# Substitutions in a minibinder against a Bacteroidia phosphohistidine phosphatase

Target, phosphohistidine phosphatase from Bacteroidia: MKRMIFVRHGKAEEHTGSNDDYLRSLTDKGKTVSEKMARVLKKKEKNPAVMVSSPAFRAYETAAIFARVLGYDPEKIILKESLYSPASLKSFSLITGELDEKTDTVIFFGHNPSFTEIPNLLSVTGCDVLPKSGIVCLSFLTDTWKDISRGKGSVEYFLKPDEII

Starting binder: MKKEELIYRAIGYLEAAMDADNSEEIYKYSKEAIEYLSSITGLNSIQGSAAKKIKKDIKRGNFETVVILLRFLLQLIRQQ

Here is the predicted structure of the unmutated complex.
């Protein structure tokens, strides 16, 4: 079984009109909510995962919070530029195509609209709009990352901060 | 000294600042971290902006977030 977990970055500080969109950090609320959501994920995911993040700092900072809570080495977080620009299904398939086949779980950190749109494309049933710090897990009945395609994923869980915290 | 080594030394000093028992040691270790960070040369525009943000955030005392931002800078350098 293969799992793709999508985490939308937490609430970030507002853009101040500089060229620093890449460097916007999480607000204190964004950090707190992300930590609580990472603790919820820790209870659901027992298996080793690979963490892949957009290189925008707000996504990386969210990933680093999850890494700390899950006991994952933050230096092993993989940065992929394709998660920052509008990520396509091809963006995700290229990333999963690089994963070791012994890896059965990947956790992505990134942005809407892609983090709402792509889980919807992959899922049998569709899923809701992914909120900031929200988590959606899709599971696929396969042993091979290359077999993942549109409409094949089961929504295993969809976690919204305002319904859990 | 390579960029990565300078970043690891800056991280080490910030972790020491987080463990310090008094403001004099916190200031001393923070200053060391800034000095190592400031000695890095050859940063591109995004990397340079990250280094400036790190130095500002050290002065504000936000050491846990700054360690995350230093690891982020390290990853930006490694992608080059």
């Amino acid at each position: 079984m293969k799992r793709m977990i999508f985490v939308r970055h937490g609430k970030a500080e507002e853009h101040t009109g500089s060229n620093d969109d890449y460097l916007r950090s999480l607000t204190d609320k964004g950090k707190t909510v992300s930590e609580k959501m990472a603790r919820v994920l820790k209870k659901k995911e027992k298996n080793p995962a690979v963490m892949v993040s957009s290189p925008a700092f707000r996504a990386y900072e969210t990933a680093a919070i999850f890494a700390r809570v899950l006991g994952y080495d933050p230096e092993k977080i993989i940065l992929k530029e394709s998660l920052y620009s509008p990520a396509s299904l091809k963006s995700f398939s290229l990333i999963t195509g690089e994963l070791d086949e012994k890896t059965d779980t990947v956790i992505f950190f990134g942005h809407n609209p892609s983090f709402t749109e792509i889980p919807n494309l992959l899922s049998v049933t569709g899923c809701d709009v992914l909120p900031k710090s929200g988590i959606v897990c899709l599971s696929f009945l396969t042993d091979t990352w290359k077999d993942i395609s549109r409409g094949k994923g089961s929504v295993e869980y969809f976690l919204k901060p305002d319904e859990i915290i | 000294m390579k960029k990565e080594e300078l970043i690891y030394r800056a991280i080490g000093y910030l972790e020491a600042a987080m463990d310090a028992d008094n403001s004099e040691e916190i200031y001393k270790y923070s200053k060391e971290a800034i000095e190592y960070l400031s000695s890095i040369t050859g940063l591109n525009s995004i990397q340079g902006s990250a280094a400036k943000k790190i130095k500002k955030d050290i002065k504000r005392g936000n050491f846990e977030t700054v360690v995350i931002l230093l690891r982020f800078l390290l990853q930006l350098i490694r992608q080059q």

All structures and binding effects below were computational predictions, and none was measured.

## Round 1: I68->L + R71->Y

For the I68->L + R71->Y variant, binding was predicted to be weaker than for the starting design. Both positions lay in binder helix 4. Leucine kept isoleucine's packing against target F57, Y60, E61 and A64, while tyrosine lay against target E75 where arginine had met P74. These contacts did not reveal which substitution was responsible, and the starting design remained the incumbent.

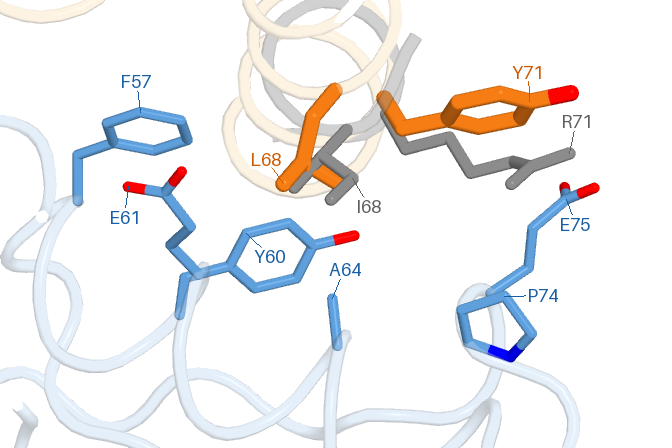
I68->L + R71->Y beside target F57, Y60, E61, A64, P74 and E75, with old side chains gray, new ones orange and target residues blue. These views use one predicted model apiece and draw its polar contacts as dashes; the discussion ignores those that don't recur across predictions.

## Round 2: Y8->D + F72->M

The predicted verdict on Y8->D + F72->M was neutral. In binder helix 1, Y8 had packed against and hydrogen-bonded to target E75; the shorter, like-charged aspartate made no lasting contact. In helix 4, methionine preserved phenylalanine's packing on target P55, F57 and Y60 but lost A56. Binder R71 left target P74, while binder A50 reached target L23 and binder Q75 added contacts with target Y60 and E75. Gains may have offset losses, and the incumbent stayed.

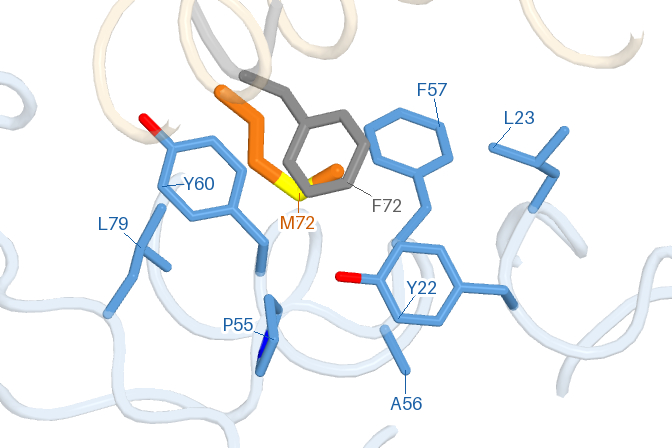
F72->M with target Y22, L23, P55, A56, F57, Y60 and L79.

## Round 3: F72->I + L74->Q

The F72->I + L74->Q variant was predicted to lose much of its affinity and was dropped. No reliable bound arrangement emerged, so new contacts could not be assigned. Binder F72 had covered target P55, A56, F57 and Y60, whereas L74 had only grazed target E75. A short, β-branched isoleucine plausibly filled the ring's site poorly, although glutamine could also have contributed.

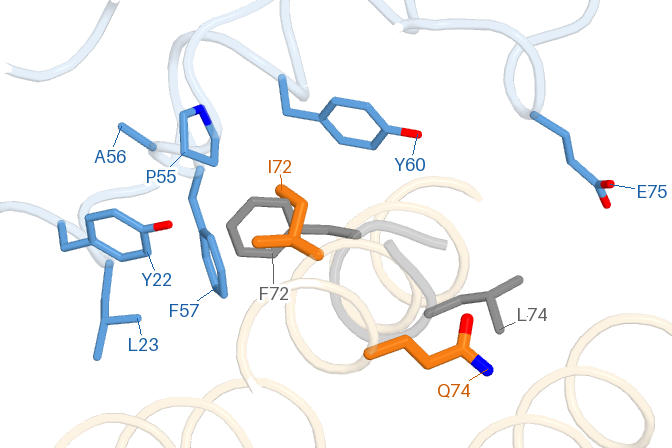
F72->I + L74->Q with target Y22, L23, P55, A56, F57, Y60 and E75.

## Round 4: Q75->H

With Q75->H, the interface was expected to bind about as well as the incumbent's. This helix 4 glutamine had hydrogen-bonded to the backbone of target E75 and I77 and packed on L79. Histidine bonded to the backbone of target P74 and I77 and packed on Y60, E75, I77 and L79. One polar side chain apparently stood in for another, and the change was not adopted.

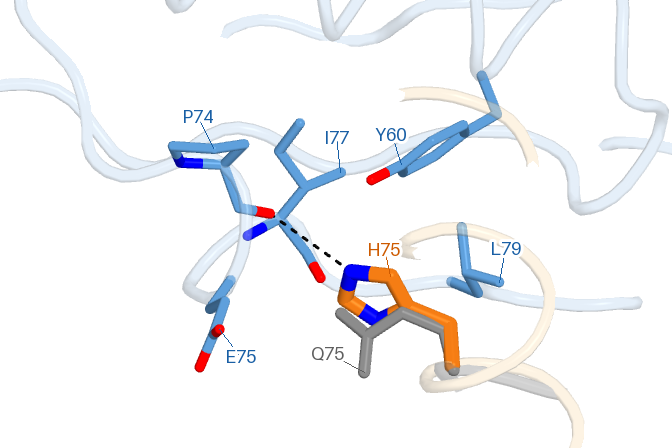
Q75->H with target Y60, P74, E75, I77 and L79.

## Round 5: I68->V

Evaluation of I68->V returned a neutral prediction. Valine, one carbon smaller, retained target F57, Y60 and E61 but no longer reached A64, and binder Q75 gained packing on target E75. The A64 contact therefore seemed dispensable. The incumbent kept isoleucine.

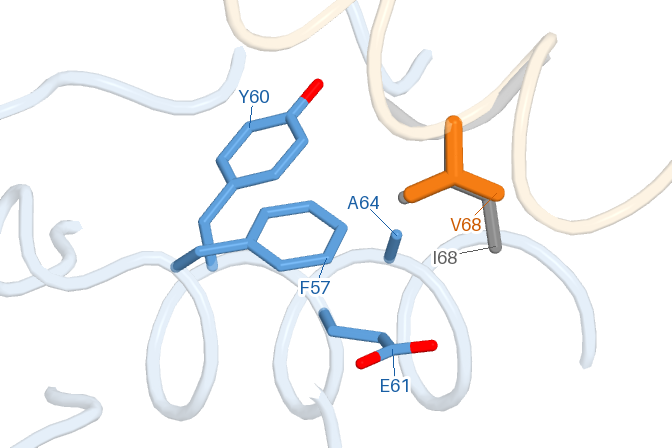
I68->V with target F57, Y60, E61 and A64.

## Round 6: L69->W + L74->R

The L69->W + L74->R variant lost predicted affinity and was discarded. In helix 4, tryptophan kept leucine's contact with target F57 and extended to L23. Arginine turned a marginal contact with target E75 into a salt bridge, and binder R71 also packed there, but binder Y8 lost both of its interactions with that glutamate. The new contacts may have displaced a useful one, or tryptophan may have been too bulky.

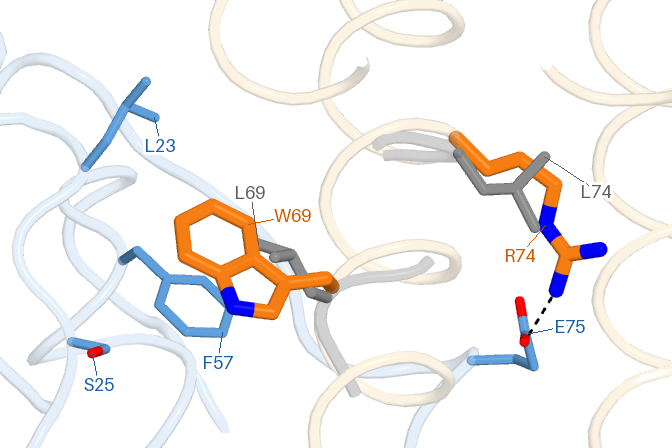
L69->W + L74->R with target L23, S25, F57 and E75.

## Round 7: L69->I

For L69->I, the modelled interface bound far worse, and leucine was retained. Both isomers packed on target F57, so the contacts did not explain the loss. Branching next to the backbone may have suited helix 4, or the fit against the target's ring, less well.

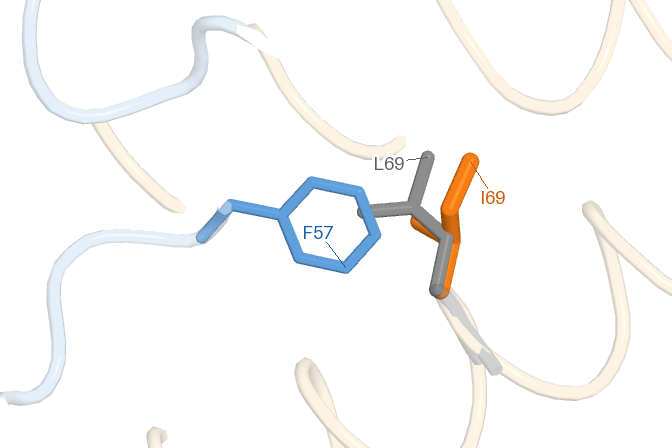
L69->I with target F57.

## Round 8: T65->S + F72->V

The computed verdict on T65->S + F72->V was a large loss, and the incumbent stood. The binder could not be placed on the target with confidence. T65, in helix 4, had hydrogen-bonded to target K31, and serine preserved a hydroxyl, whereas valine removed much of the bulk covering target P55, A56, F57 and Y60. As in round 3, a small β-branched residue at binder position 72 was the likelier cause, but it was not tested alone.

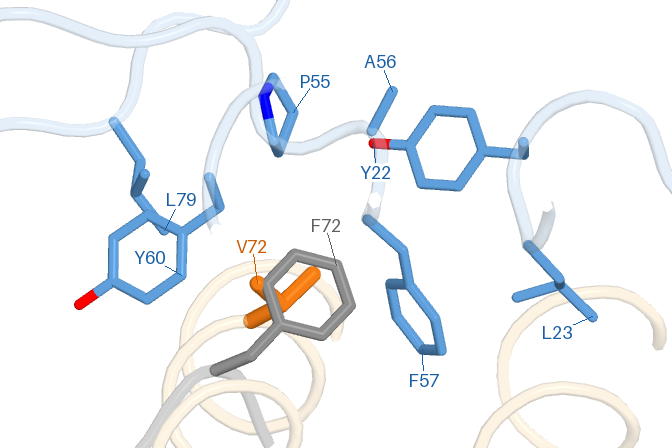
F72->V with target Y22, L23, P55, A56, F57, Y60 and L79.

## Round 9: L69->I + R71->P

The L69->I + R71->P variant was predicted to suffer a large drop in affinity and was rejected. Binder L69 and R71 had rested on target F57 and P74, respectively; the variant yielded no dependable complex. L69->I had already been very costly alone, and proline, which lacks a backbone amide hydrogen, may additionally have distorted helix 4.

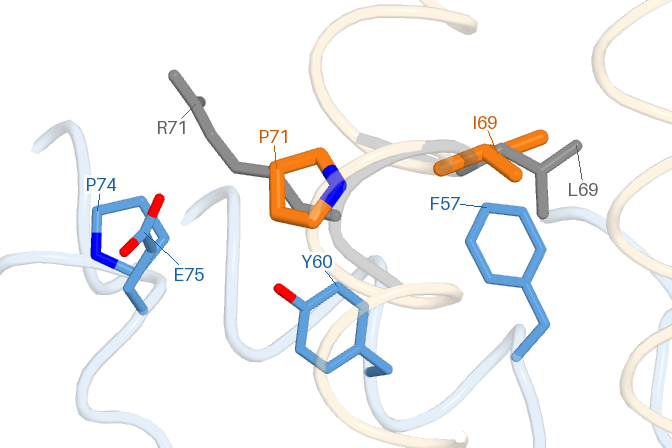
L69->I + R71->P with target F57, Y60, P74 and E75.

## Round 10: R71->Y + F72->Y

For R71->Y + F72->Y, the interface was predicted to bind better, and this variant became the incumbent. Binder Y71 packed on target E75 in place of P74. Binder Y72 kept a ring against target F57 and Y60, traded packing on P55 and A56 for L23, and hydrogen-bonded to the P55 backbone. Adding a polar anchor while preserving aromatic packing was a plausible source of the gain. R71->Y had also appeared in the weaker round 1 variant, but neither tyrosine was tested separately.

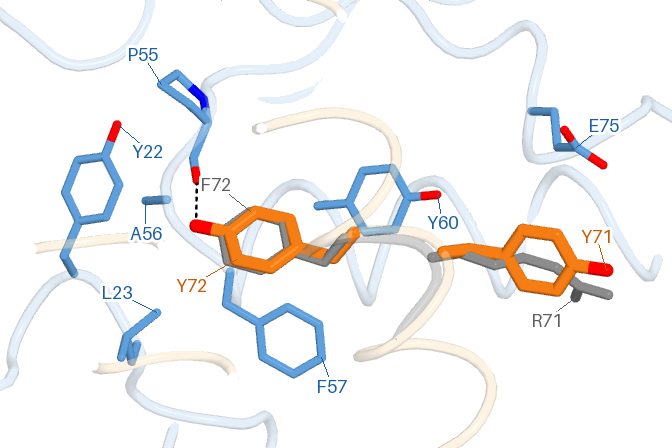
R71->Y + F72->Y with target Y22, L23, P55, A56, F57, Y60 and E75.

## Round 11: Y8->N + L69->A

Y8->N + L69->A was assessed as a predicted loss against the new incumbent and was not kept. Asparagine gave up tyrosine's hold on target E75, while alanine still touched target F57 with much less nonpolar surface. Binder Q75 and Q79 gained hydrogen bonds to the backbone of target P74 and I77, respectively. Because removing Y8 had been tolerated in round 2, alanine was the more likely cause, though the backgrounds differed.

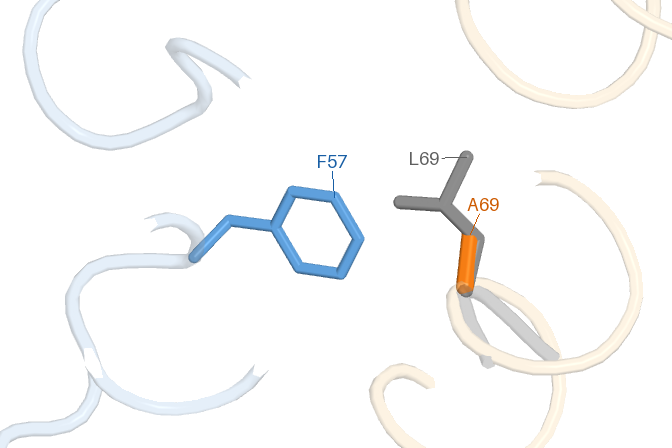
L69->A with target F57.

## Round 12: I68->E + L74->H

The I68->E + L74->H variant lost a great deal of predicted affinity and was set aside. Glutamate formed a salt bridge with target R68 and kept F57, but abandoned Y60, E61 and A64. Histidine, like leucine, only brushed target E75. Binder R78 and Q79 gained hydrogen bonds to the target backbone, but Y8 and Y71 stopped packing on target E75, and binder Q75 lost its bond to target I77. A carboxylate beside aromatic rings and acidic target E61 probably cost more than the salt bridge returned.

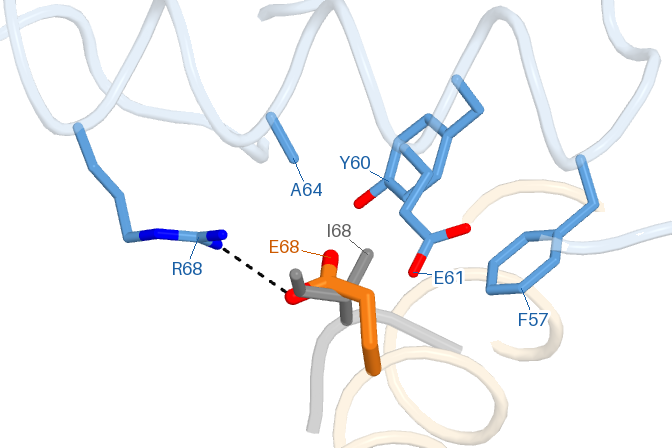
I68->E with target F57, Y60, E61, A64 and R68.

## Round 13: Y8->W

With Y8->W, binding was expected to be worse, so tyrosine stayed. Tryptophan still packed on target E75 but made no hydrogen bond, and binder Y71 picked up target P74. Loss of the hydroxyl may have mattered, although the neutral round 2 variant also lacked it, leaving the larger ring's fit as another explanation.

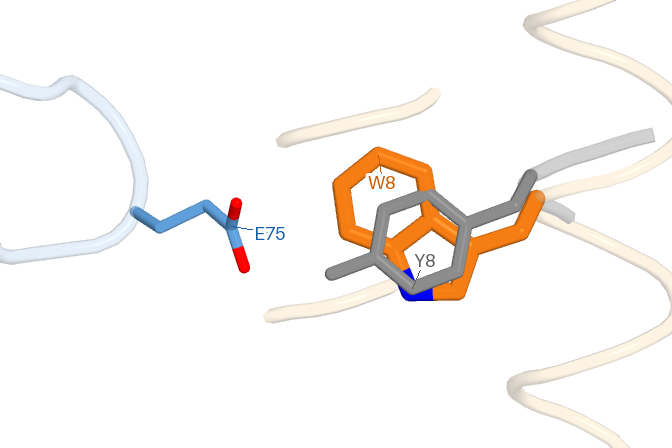
Y8->W with target E75.

## Round 14: S49->R

The predicted verdict on S49->R was a gain, and the substitution was carried into the incumbent. In binder helix 3, serine had scarcely reached target L23. Arginine formed a salt bridge with D20 in a target loop. Its length and positive charge apparently added an interaction away from helix 4, with no loss of contacts elsewhere.

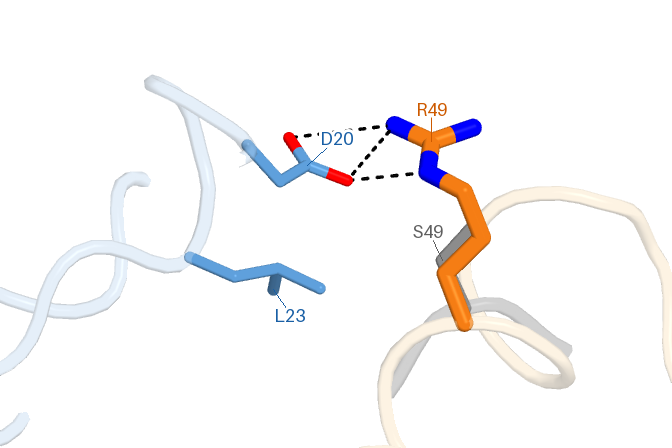
S49->R with target D20 and L23.

## Round 15: S45->R + Q75->H

The S45->R + Q75->H variant was predicted to lose affinity, leaving the incumbent unchanged. In helix 3, serine had made no persistent target contact, and arginine only skimmed target N19. Histidine added packing on target Y60 but replaced glutamine's backbone bonds to target E75 and I77 with one to P74. Binder L74 also lost the packing on target E75 that it had by then acquired. The earlier neutrality of Q75->H pointed tentatively to the arginine.

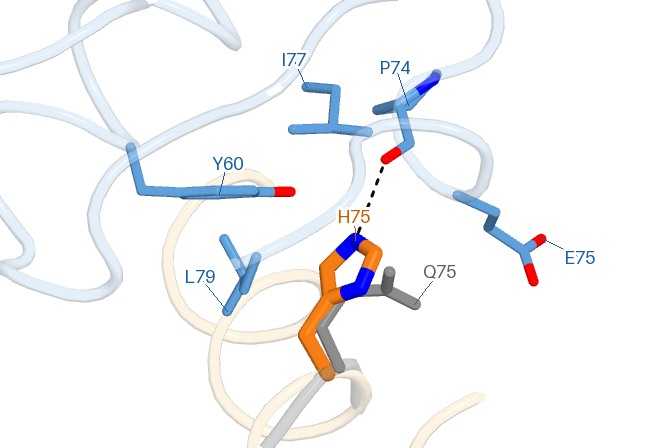
Q75->H with target Y60, P74, E75, I77 and L79.

## Round 16: S45->R

For S45->R alone, the modelled interface bound worse, and serine was kept. Neither residue engaged the target steadily, and binder L74 again lost its packing on target E75. Arginine could thus have accounted for the previous round's loss, although the contacts did not show how it acted on helix 4.

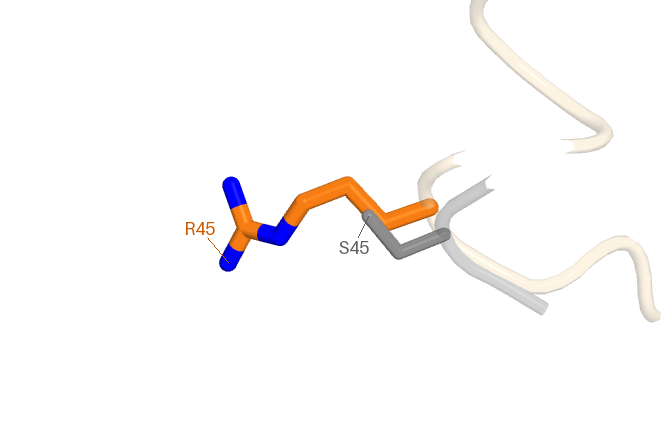
S45->R, with no target residue near enough to be drawn.

## Final design and target preferences

The best design combined S49->R + R71->Y + F72->Y. It had a confidently modelled interface and was predicted to bind better than the starting design.

Final binder: MKKEELIYRAIGYLEAAMDADNSEEIYKYSKEAIEYLSSITGLNSIQGRAAKKIKKDIKRGNFETVVILLYYLLQLIRQQ

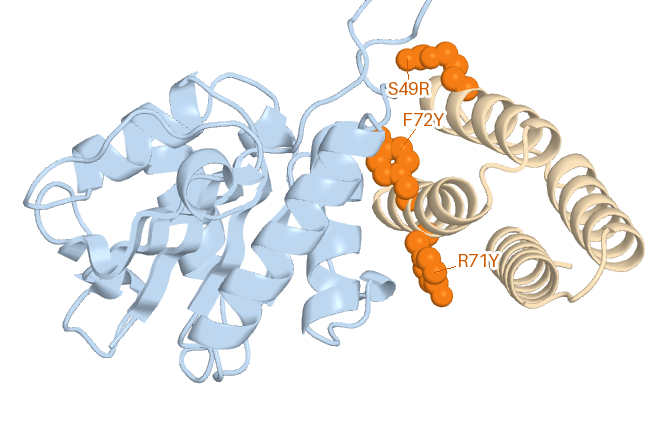
The final complex, with the target pale blue, the binder pale orange and side chains that differ from the start as orange spheres.

The predictions favored nonpolar packing from binder helix 4 around target F57 and Y60. That meant isoleucine or valine at binder position 68, leucine at 69, and a large side chain at 72, preferably tyrosine bonded to the target P55 backbone and accompanied by Y71.

Around this center, the favored arrangement had binder Y8, Y71, L74 and R78 against target E75, with R78 forming a salt bridge. Binder Q75 and Q79 bonded to the target backbone from E75 to L79, and T65 to target K31. From helix 3, binder R49 paired with target D20, I46 packed on Y22, and A50 and K53 met L23, with K53 also bonded to S25. Of these helix 3 contacts, only position 49 was varied.

Single substitutions argued against isoleucine at binder position 69, tryptophan at 8 and arginine at 45. Paired substitutions argued less directly against small β-branched residues at 72, glutamate at 68, alanine or tryptophan at 69, and proline within helix 4. Added charge was favored only where it reached a partner and left the existing contacts intact.